The target is the UPF0102 protein GMA10_02855 from Rothia koreensis, or possibly one domain of it. Its binding site combines a helical surface, a short strand and neighboring loops. The binder is a 122-residue nanobody.

Target sequence: MNSRAATGRWGEDLAVAVMHVRGWSILHRNWRPKTAAHGLRGELDIIARENNSYVACEVKTRSTVDFGHPLEAIDENKARRLCLLANAWAVEEGIPPSTMRIDAIAVIGEPNTFSFEHRIGVL

Starting nanobody: QVQLVESGGGLVQPGGSLRLSCAASGFPISSYIMGWYRQAPGKQRELVAMFLTPYFTFYADSVKGRFTISGDNAKNTVYLQMNSLKPEDTAVYYCNAERLGSGGGGVEESYWGQGTQVTVSS

Numbering runs sequentially along each chain and follows no antibody scheme. The nanobody's three binding loops, CDR1, CDR2 and CDR3, face target residues Asn87 and Val91 on a helix, Pro97 and Ser98 further along, and Met100 on the strand. Every substitution is in the binder, and each round builds on the running best. All structures and outcomes here are computed predictions, not measurements.

Problem 1. Ile33 in CDR1 packs against target Asn87, Val91 and Pro97. Is I33V predicted to help, hinder or do neither?

Solution. It is predicted to help, and becomes the running best. Valine keeps all three contacts with one carbon fewer. Binder Leu52 gains target Ala88, while binder Leu100 trades target Ala86 for Arg101 and Ile102. The smaller side chain may let nearby loops settle differently.

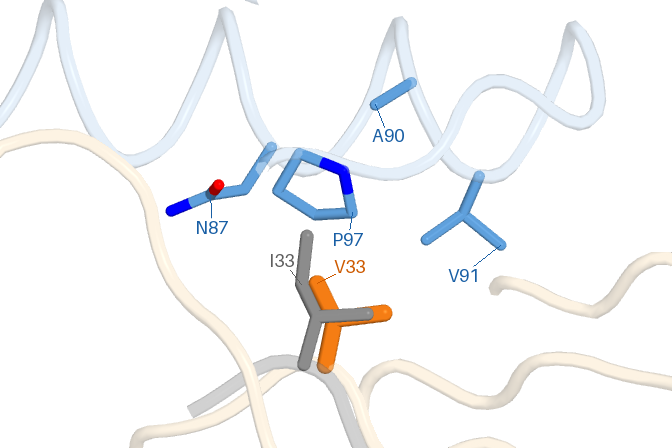
I33V beside target Asn87, Val91 and Pro97, with the old side chain gray, the new one orange and target residues blue. Here and below, any dashes link polar atoms that lie close in one sampled model; the text follows the consensus of the predictions, so the two can differ.

Problem 2. In CDR3, Glu98 rests on target Pro97 and Ser98, hydrogen bonding to the serine's backbone and side chain. Binder Gly101 grazes target Cys83. Is E98D+G101T predicted to bind more strongly?

Solution. No, it appears comparable, and is not kept. The shorter aspartate retains the packing and the backbone bond but loses the side-chain bond. Thr101 makes only glancing contacts, and binder Ser102 picks up target Ala79.

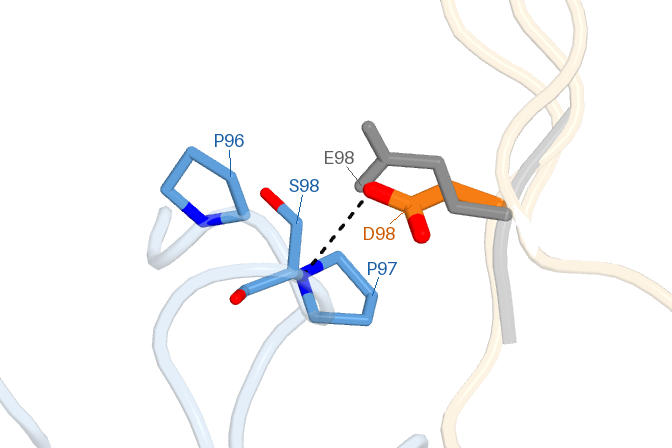
E98D with target Pro96, Pro97 and Ser98.

Problem 3. Binder Val33 touches target Asn87, Val91 and Pro97; Met50 in CDR2 lies on target Val91, Gly94 and Ile95; and Gly103 in CDR3 skims target Leu123. Does V33I+M50R+G103R affect predicted binding?

Solution. It seems to: binding weakens sharply in the model, which finds no reliable pose. The starting design accommodated Ile33, so suspicion falls on the arginines, particularly the charge placed on a nonpolar patch at position 50. This round cannot separate them.

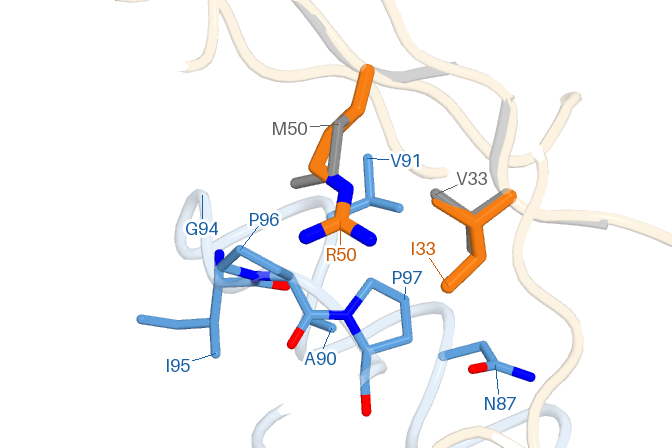
M50R and V33I laid onto the earlier pose, near target Asn87, Val91, Gly94 and Pro97.

Problem 4. Binder Glu98 hydrogen bonds to target Ser98. Binder Leu100 packs on target Met100, Arg101 and Ile102, and its backbone bonds to target Asn87. Is E98D+L100A a stronger predicted binder?

Solution. Yes, it is predicted to be stronger, and both substitutions carry forward. Asp98 makes both serine bonds this time. Ala100 keeps only target Asn87 and Met100, but binder Gly101 now pairs backbones with target Met100, and binder Met50 reaches target Pro97. CDR3 may sit better against the strand, though neither change is tested alone.

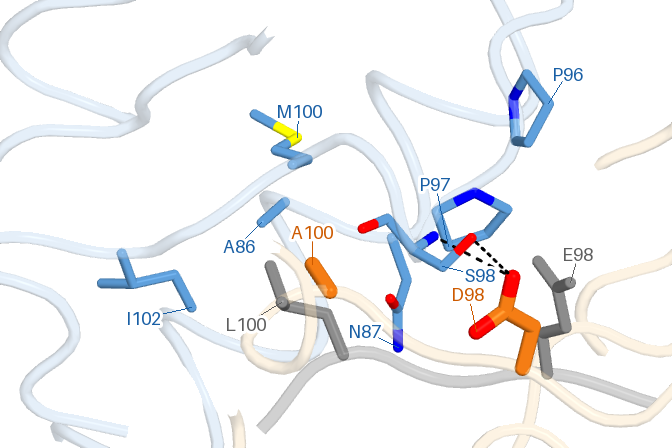
L100A and E98D with target Asn87, Pro97, Ser98 and Met100.

Problem 5. Leu52 in CDR2 packs on target Asn87 and Ala88, binder Ala100 contacts target Asn87 and Met100, and binder Ser102 brushes target Ser98. Does L52V+A100L+S102K compromise predicted binding?

Solution. Yes, predicted binding is badly compromised. Val52 touches target Val91 instead of its former partners. Leu100 adds target Ala86 but loses the backbone bond to Asn87, and Lys102 hardly engages. Binder Met50 also leaves target Val91 and Pro97. A loosened hold on the helix is a likely cause.

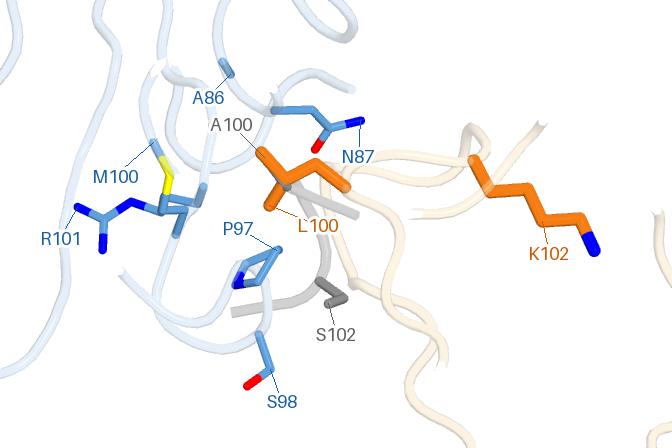
A100L and S102K with target Ala86, Asn87, Ser98 and Met100.

Problem 6. Binder Met50 covers target Val91, Gly94 and Pro97. Is any binding penalty expected from M50R alone?

Solution. Yes, a large predicted penalty, with no dependable pose. Methionine is flexible and nonpolar, whereas arginine would probably bury a charge with nothing to balance it. This substitution could account for round 3 by itself.

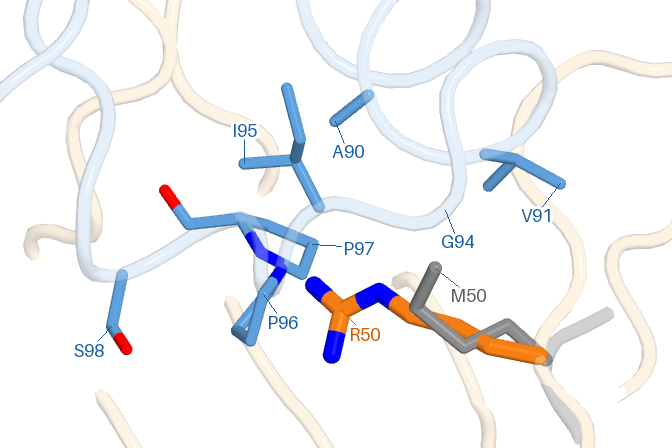
M50R laid onto the earlier pose, near target Val91, Gly94 and Pro97.

Problem 7. Thr57 in CDR2 only grazes target Val91. What is the predicted verdict on T57F: a help, a hindrance or neither?

Solution. Neither, really, in the model, so the running best stands. Phenylalanine makes the same marginal contact. A larger hydrophobic side chain presumably offers little where it has no surface to cover.

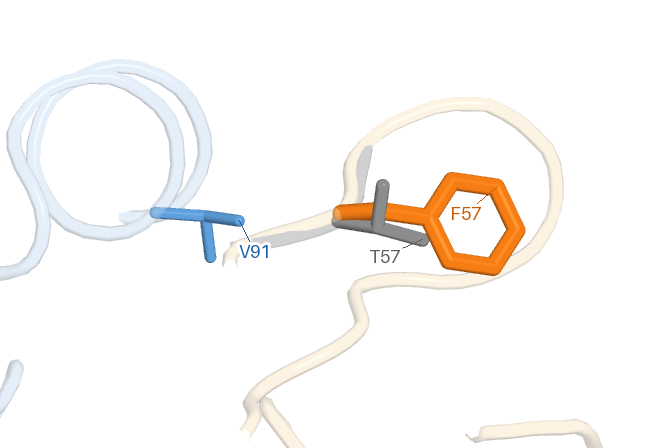
T57F beside target Val91.

Problem 8. Binder Asp98 packs on target Pro97 and bonds twice to target Ser98, which binder Gly103 just touches. Is D98P+G103L predicted to bind more strongly?

Solution. No, it appears to bind far more weakly, and the complex cannot be placed with confidence. Proline lacks the carboxylate that accepts hydrogen bonds, and both substitutions restrict the backbone. Either could be responsible.

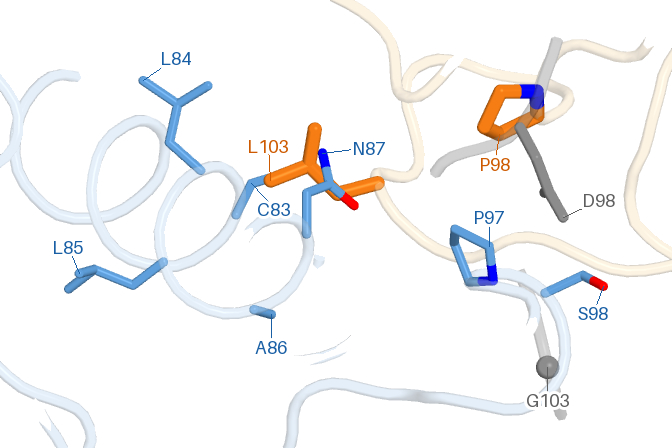
D98P and G103L laid onto the earlier pose, near target Asn87, Pro97 and Ser98.

Problem 9. Binder Thr57 and Ser102 lightly touch target Val91 and Ser98, respectively, while binder Gly101 pairs backbones with target Met100. Does T57S+G101S+S102P affect predicted binding?

Solution. It seems to: predicted binding weakens. Ser57 stays marginal, Ser101 keeps the pairing, and Pro102 forms backbone bonds with target Val122 and Leu123. However, binder Met50 loses target Val91 and Pro97, suggesting that the new contacts come at the expense of central packing.

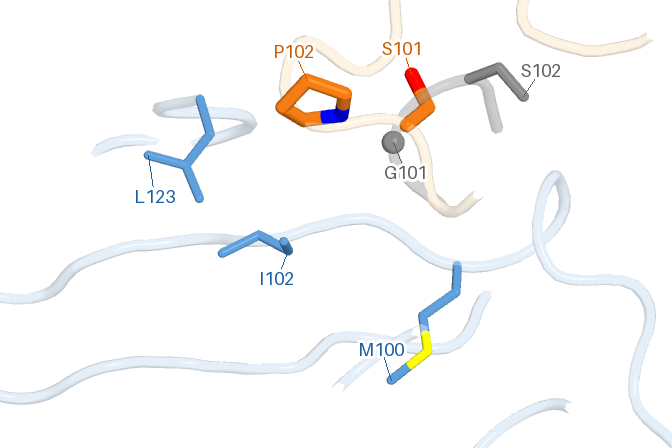
S102P and G101S near target Met100, Ile102 and Leu123, with the old binder laid onto the new pose.

Problem 10. Binder Asp98 sits against target Pro97 and hydrogen bonds to target Ser98. Is D98V a stronger predicted binder?

Solution. No, it is predicted to be much weaker, with no trustworthy pose. Valine is close to aspartate in size, but its side chain cannot hydrogen bond. Since glutamate also served here and the proline variant fared poorly, the bonds to target Ser98 look important.

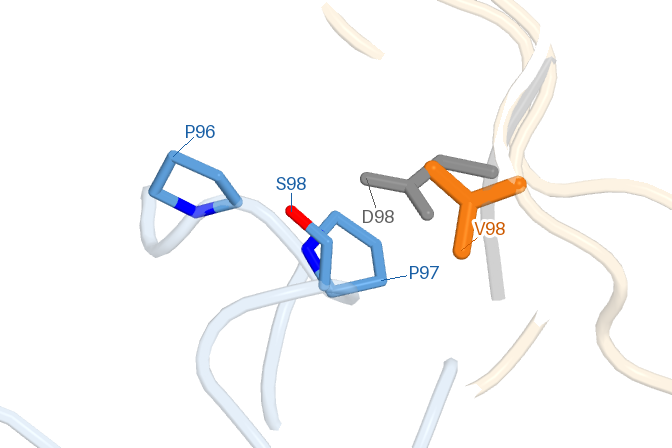
D98V laid onto the earlier pose, near target Pro96, Pro97 and Ser98.

Problem 11. Binder Ser102 makes only a fleeting contact with target Ser98. Does S102A compromise predicted binding?

Solution. No, predicted binding is intact but no better, so serine stays. Alanine has no steady contact with the target, which suggests that the hydroxyl contributes little.

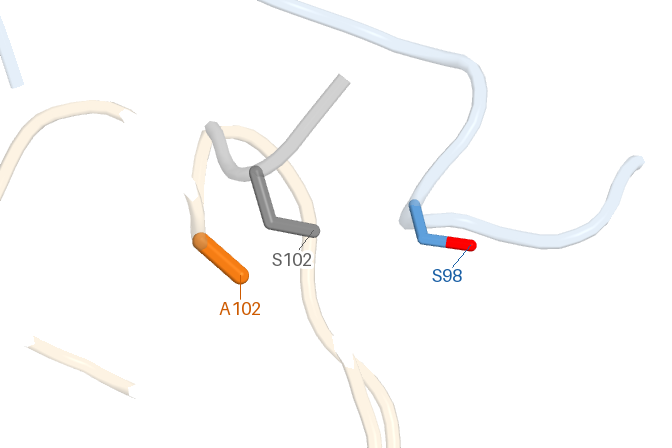
S102A near target Ser98.

Problem 12. Binder Met50 lies on target Val91, Gly94 and Pro97, and Arg99 in CDR3 skirts target Asn87, Pro97 and Ser98. Is any penalty expected from M50R+R99K?

Solution. Yes, a heavy predicted penalty, and the pose is uncertain. M50R did as much alone, so the round says little about the conservative change to lysine.

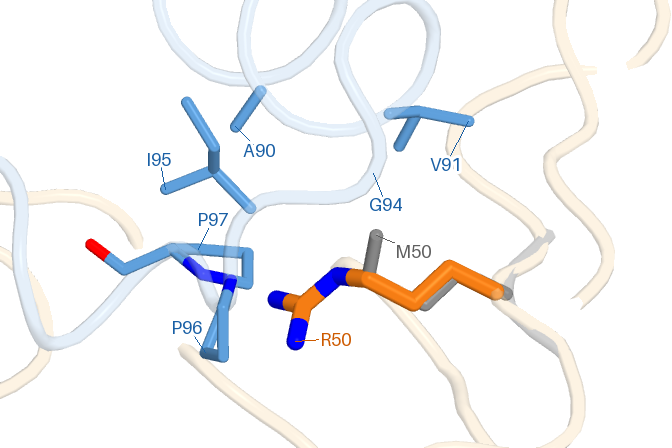
M50R laid onto the earlier pose, beside target Val91, Gly94, Ile95 and Pro97.

Problem 13. Binder Ala100 contacts target Asn87 and Met100, while binder Thr57 and Gly103 brush target Val91 and Ser98, respectively. Is T57D+A100Y+G103Q predicted to be a help, a hindrance or neither?

Solution. A hindrance, by prediction. Tyr100 keeps alanine's contacts, spreads over target Cys83, Arg101, Ile102 and Leu123, and bonds to the backbones of the last two. Asp57 and Gln103 add little. Binder Gly101 loses its backbone pairing, and binder Met50 trades target Pro97 for Ile95. These shifts may outweigh the extra contacts, but no single substitution can be blamed.

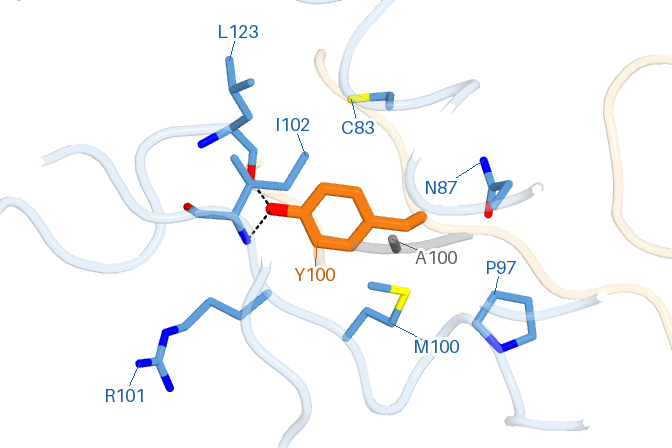
A100Y with target Cys83, Asn87, Met100, Ile102 and Leu123.

Problem 14. Binder Leu52 rests on the target helix at Asn87 and Ala88. Is L52Q predicted to bind more strongly?

Solution. No, it appears to bind more weakly. Glutamine only skims target Leu84 and Asn87, giving up leucine's packing without gaining a hydrogen bond. Together with the valine in round 5, this suggests a need for both reach and nonpolar character.

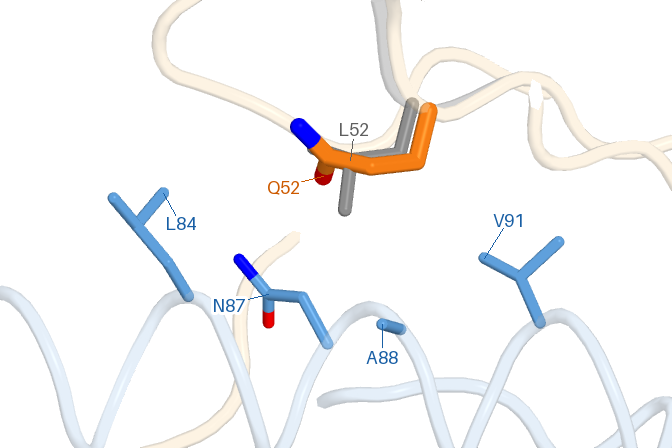
L52Q with target Leu84, Asn87, Ala88 and Val91.

Problem 15. Binder Gly101 pairs backbones with target Met100, and binder Ser102 grazes target Ser98. Does G101M+S102G affect predicted binding?

Solution. It seems to: binding weakens in the model. Met101 packs on target Cys83, Asn87 and Met100 through Ile102, but its backbone now bonds to Asn87 instead of Met100. Gly102 makes little contact. Binder Val33 loses target Asn87, and binder Met50 slides from target Val91 and Pro97 to Ile95 and Pro96. Seating the methionine may displace the rest of the interface.

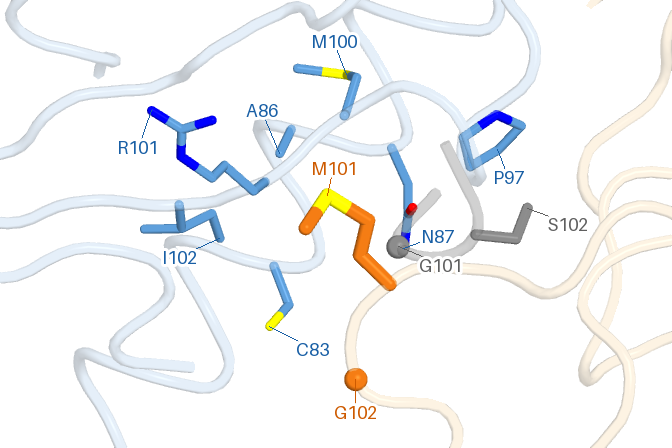
G101M and S102G near target Cys83, Asn87, Met100 and Ile102, with the old binder laid onto the new pose.

Problem 16. Binder Val33 packs on target Asn87, Val91 and Pro97. Binder Arg99 lightly touches target Asn87, Pro97 and Ser98, and binder Gly103 brushes that serine too. Is V33H+R99M+G103H a stronger predicted binder?

Solution. No, it is predicted to be far weaker, and no convincing pose emerges. A polar ring may fit poorly where valine and isoleucine both sat, although the other substitutions could contribute.

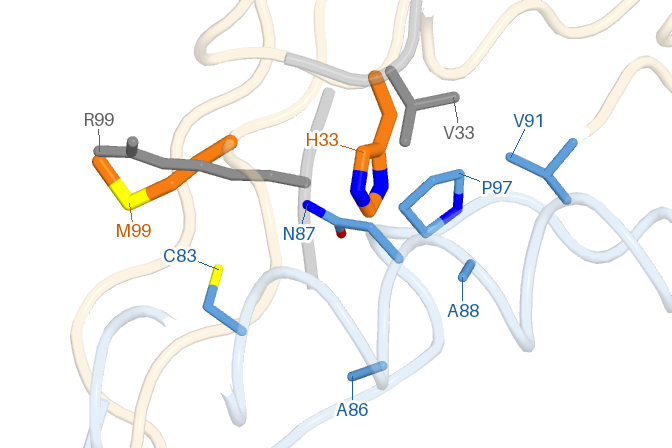
V33H and R99M laid onto the earlier pose, near target Asn87, Val91 and Pro97.

Problem 17. Tyr55 in CDR2 packs on target Ala37, binder Arg99 skirts target Asn87, Pro97 and Ser98, and binder Ala100 contacts target Asn87 and Met100. Does Y55D+R99T+A100Q compromise predicted binding?

Solution. It does not; it strengthens predicted binding, and all three carry forward. Asp55 packs on target Thr35 and bonds through its backbone to target Lys34. Thr99 hydrogen bonds to target Asn87. Gln100 keeps alanine's contacts, adds target Cys83, Ala86 and Ile102, and bonds to that isoleucine's backbone. Binder Met50 loses target Pro97 and binder Phe56 loses target Val91, but Gly101 keeps the pairing it lost in the tyrosine variant. The added hydrogen bonds plausibly explain the gain, though the credit cannot be divided.

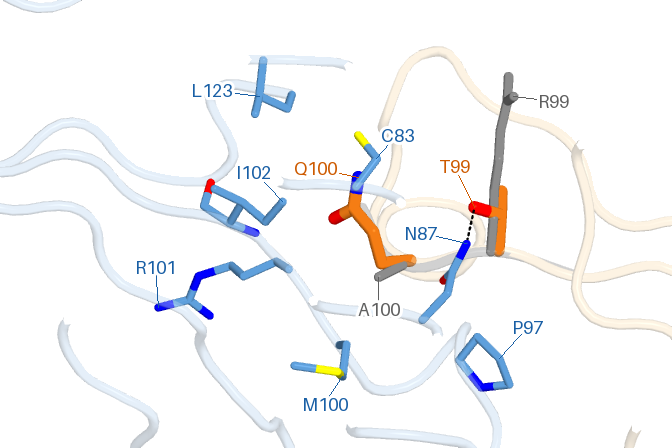
A100Q and R99T with target Cys83, Asn87, Met100 and Ile102.

Problem 18. Pro54 in CDR2 packs on target His38, and binder Ser102 just touches target Ser98. Is any penalty expected from P54Y+S102P?

Solution. Yes, a large predicted penalty, with no credible pose. Removing one proline and adding another could reshape both loops. Pro102 also appeared in the weaker variant of round 9, but neither substitution is isolated.

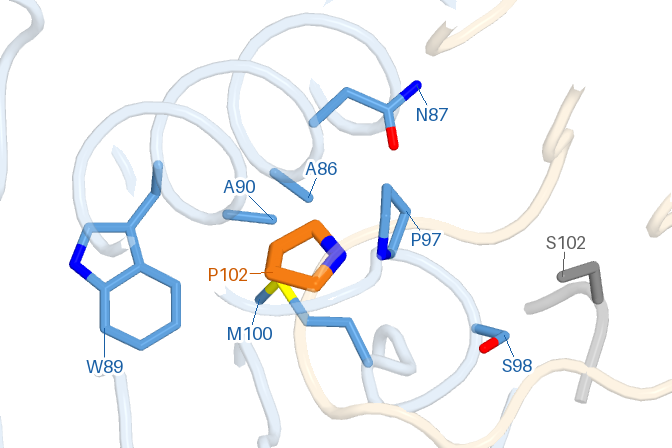
S102P laid onto the earlier pose, near target Asn87, Pro97, Ser98 and Met100.

The best design overall comes from round 17. It carries I33V+Y55D+E98D+R99T+L100Q relative to the start, is predicted to bind far better, and has a confidently modelled interface.

Final nanobody: QVQLVESGGGLVQPGGSLRLSCAASGFPISSYVMGWYRQAPGKQRELVAMFLTPDFTFYADSVKGRFTISGDNAKNTVYLQMNSLKPEDTAVYYCNADTQGSGGGGVEESYWGQGTQVTVSS

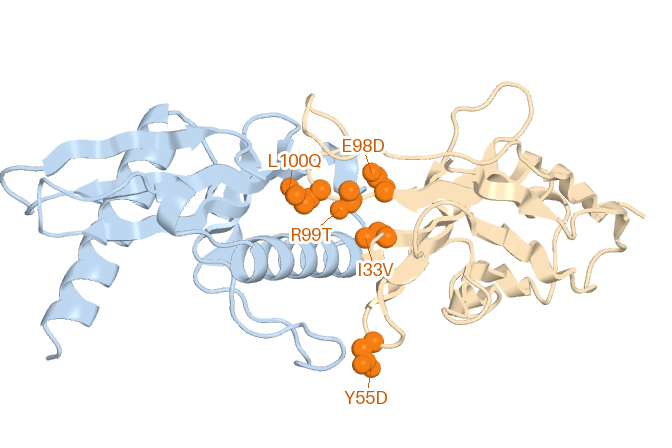
The final complex, with the target pale blue, the binder pale orange and side chains that differ from the start as orange spheres.

Against this target, the predictions favor nonpolar packing around Val91 and the adjoining helix. On the binder, that means a compact valine at 33, methionine at 50 and leucine at 52. Binder Phe56 and Phe58 extend this surface, though neither was varied. Binder Thr53, Pro54 and Asp55 meet the target loop from Lys34 to His38.

In CDR3, the predictions favor hydrogen bonding: a carboxylate at binder position 98 for target Ser98, and Thr99 with Gln100 for target Asn87 and Ile102, these last two supported only as part of a combined change. Binder Gly101 pairs with the target strand at Met100. Binder positions 57 and 102 offered no gain in single substitutions.

The clearest things to avoid are arginine at binder position 50, valine in place of the acid at 98 and glutamine at 52. Extra CDR3 contacts also deserve caution when the models show them accompanied by lost backbone pairing or by Met50 moving off target Val91.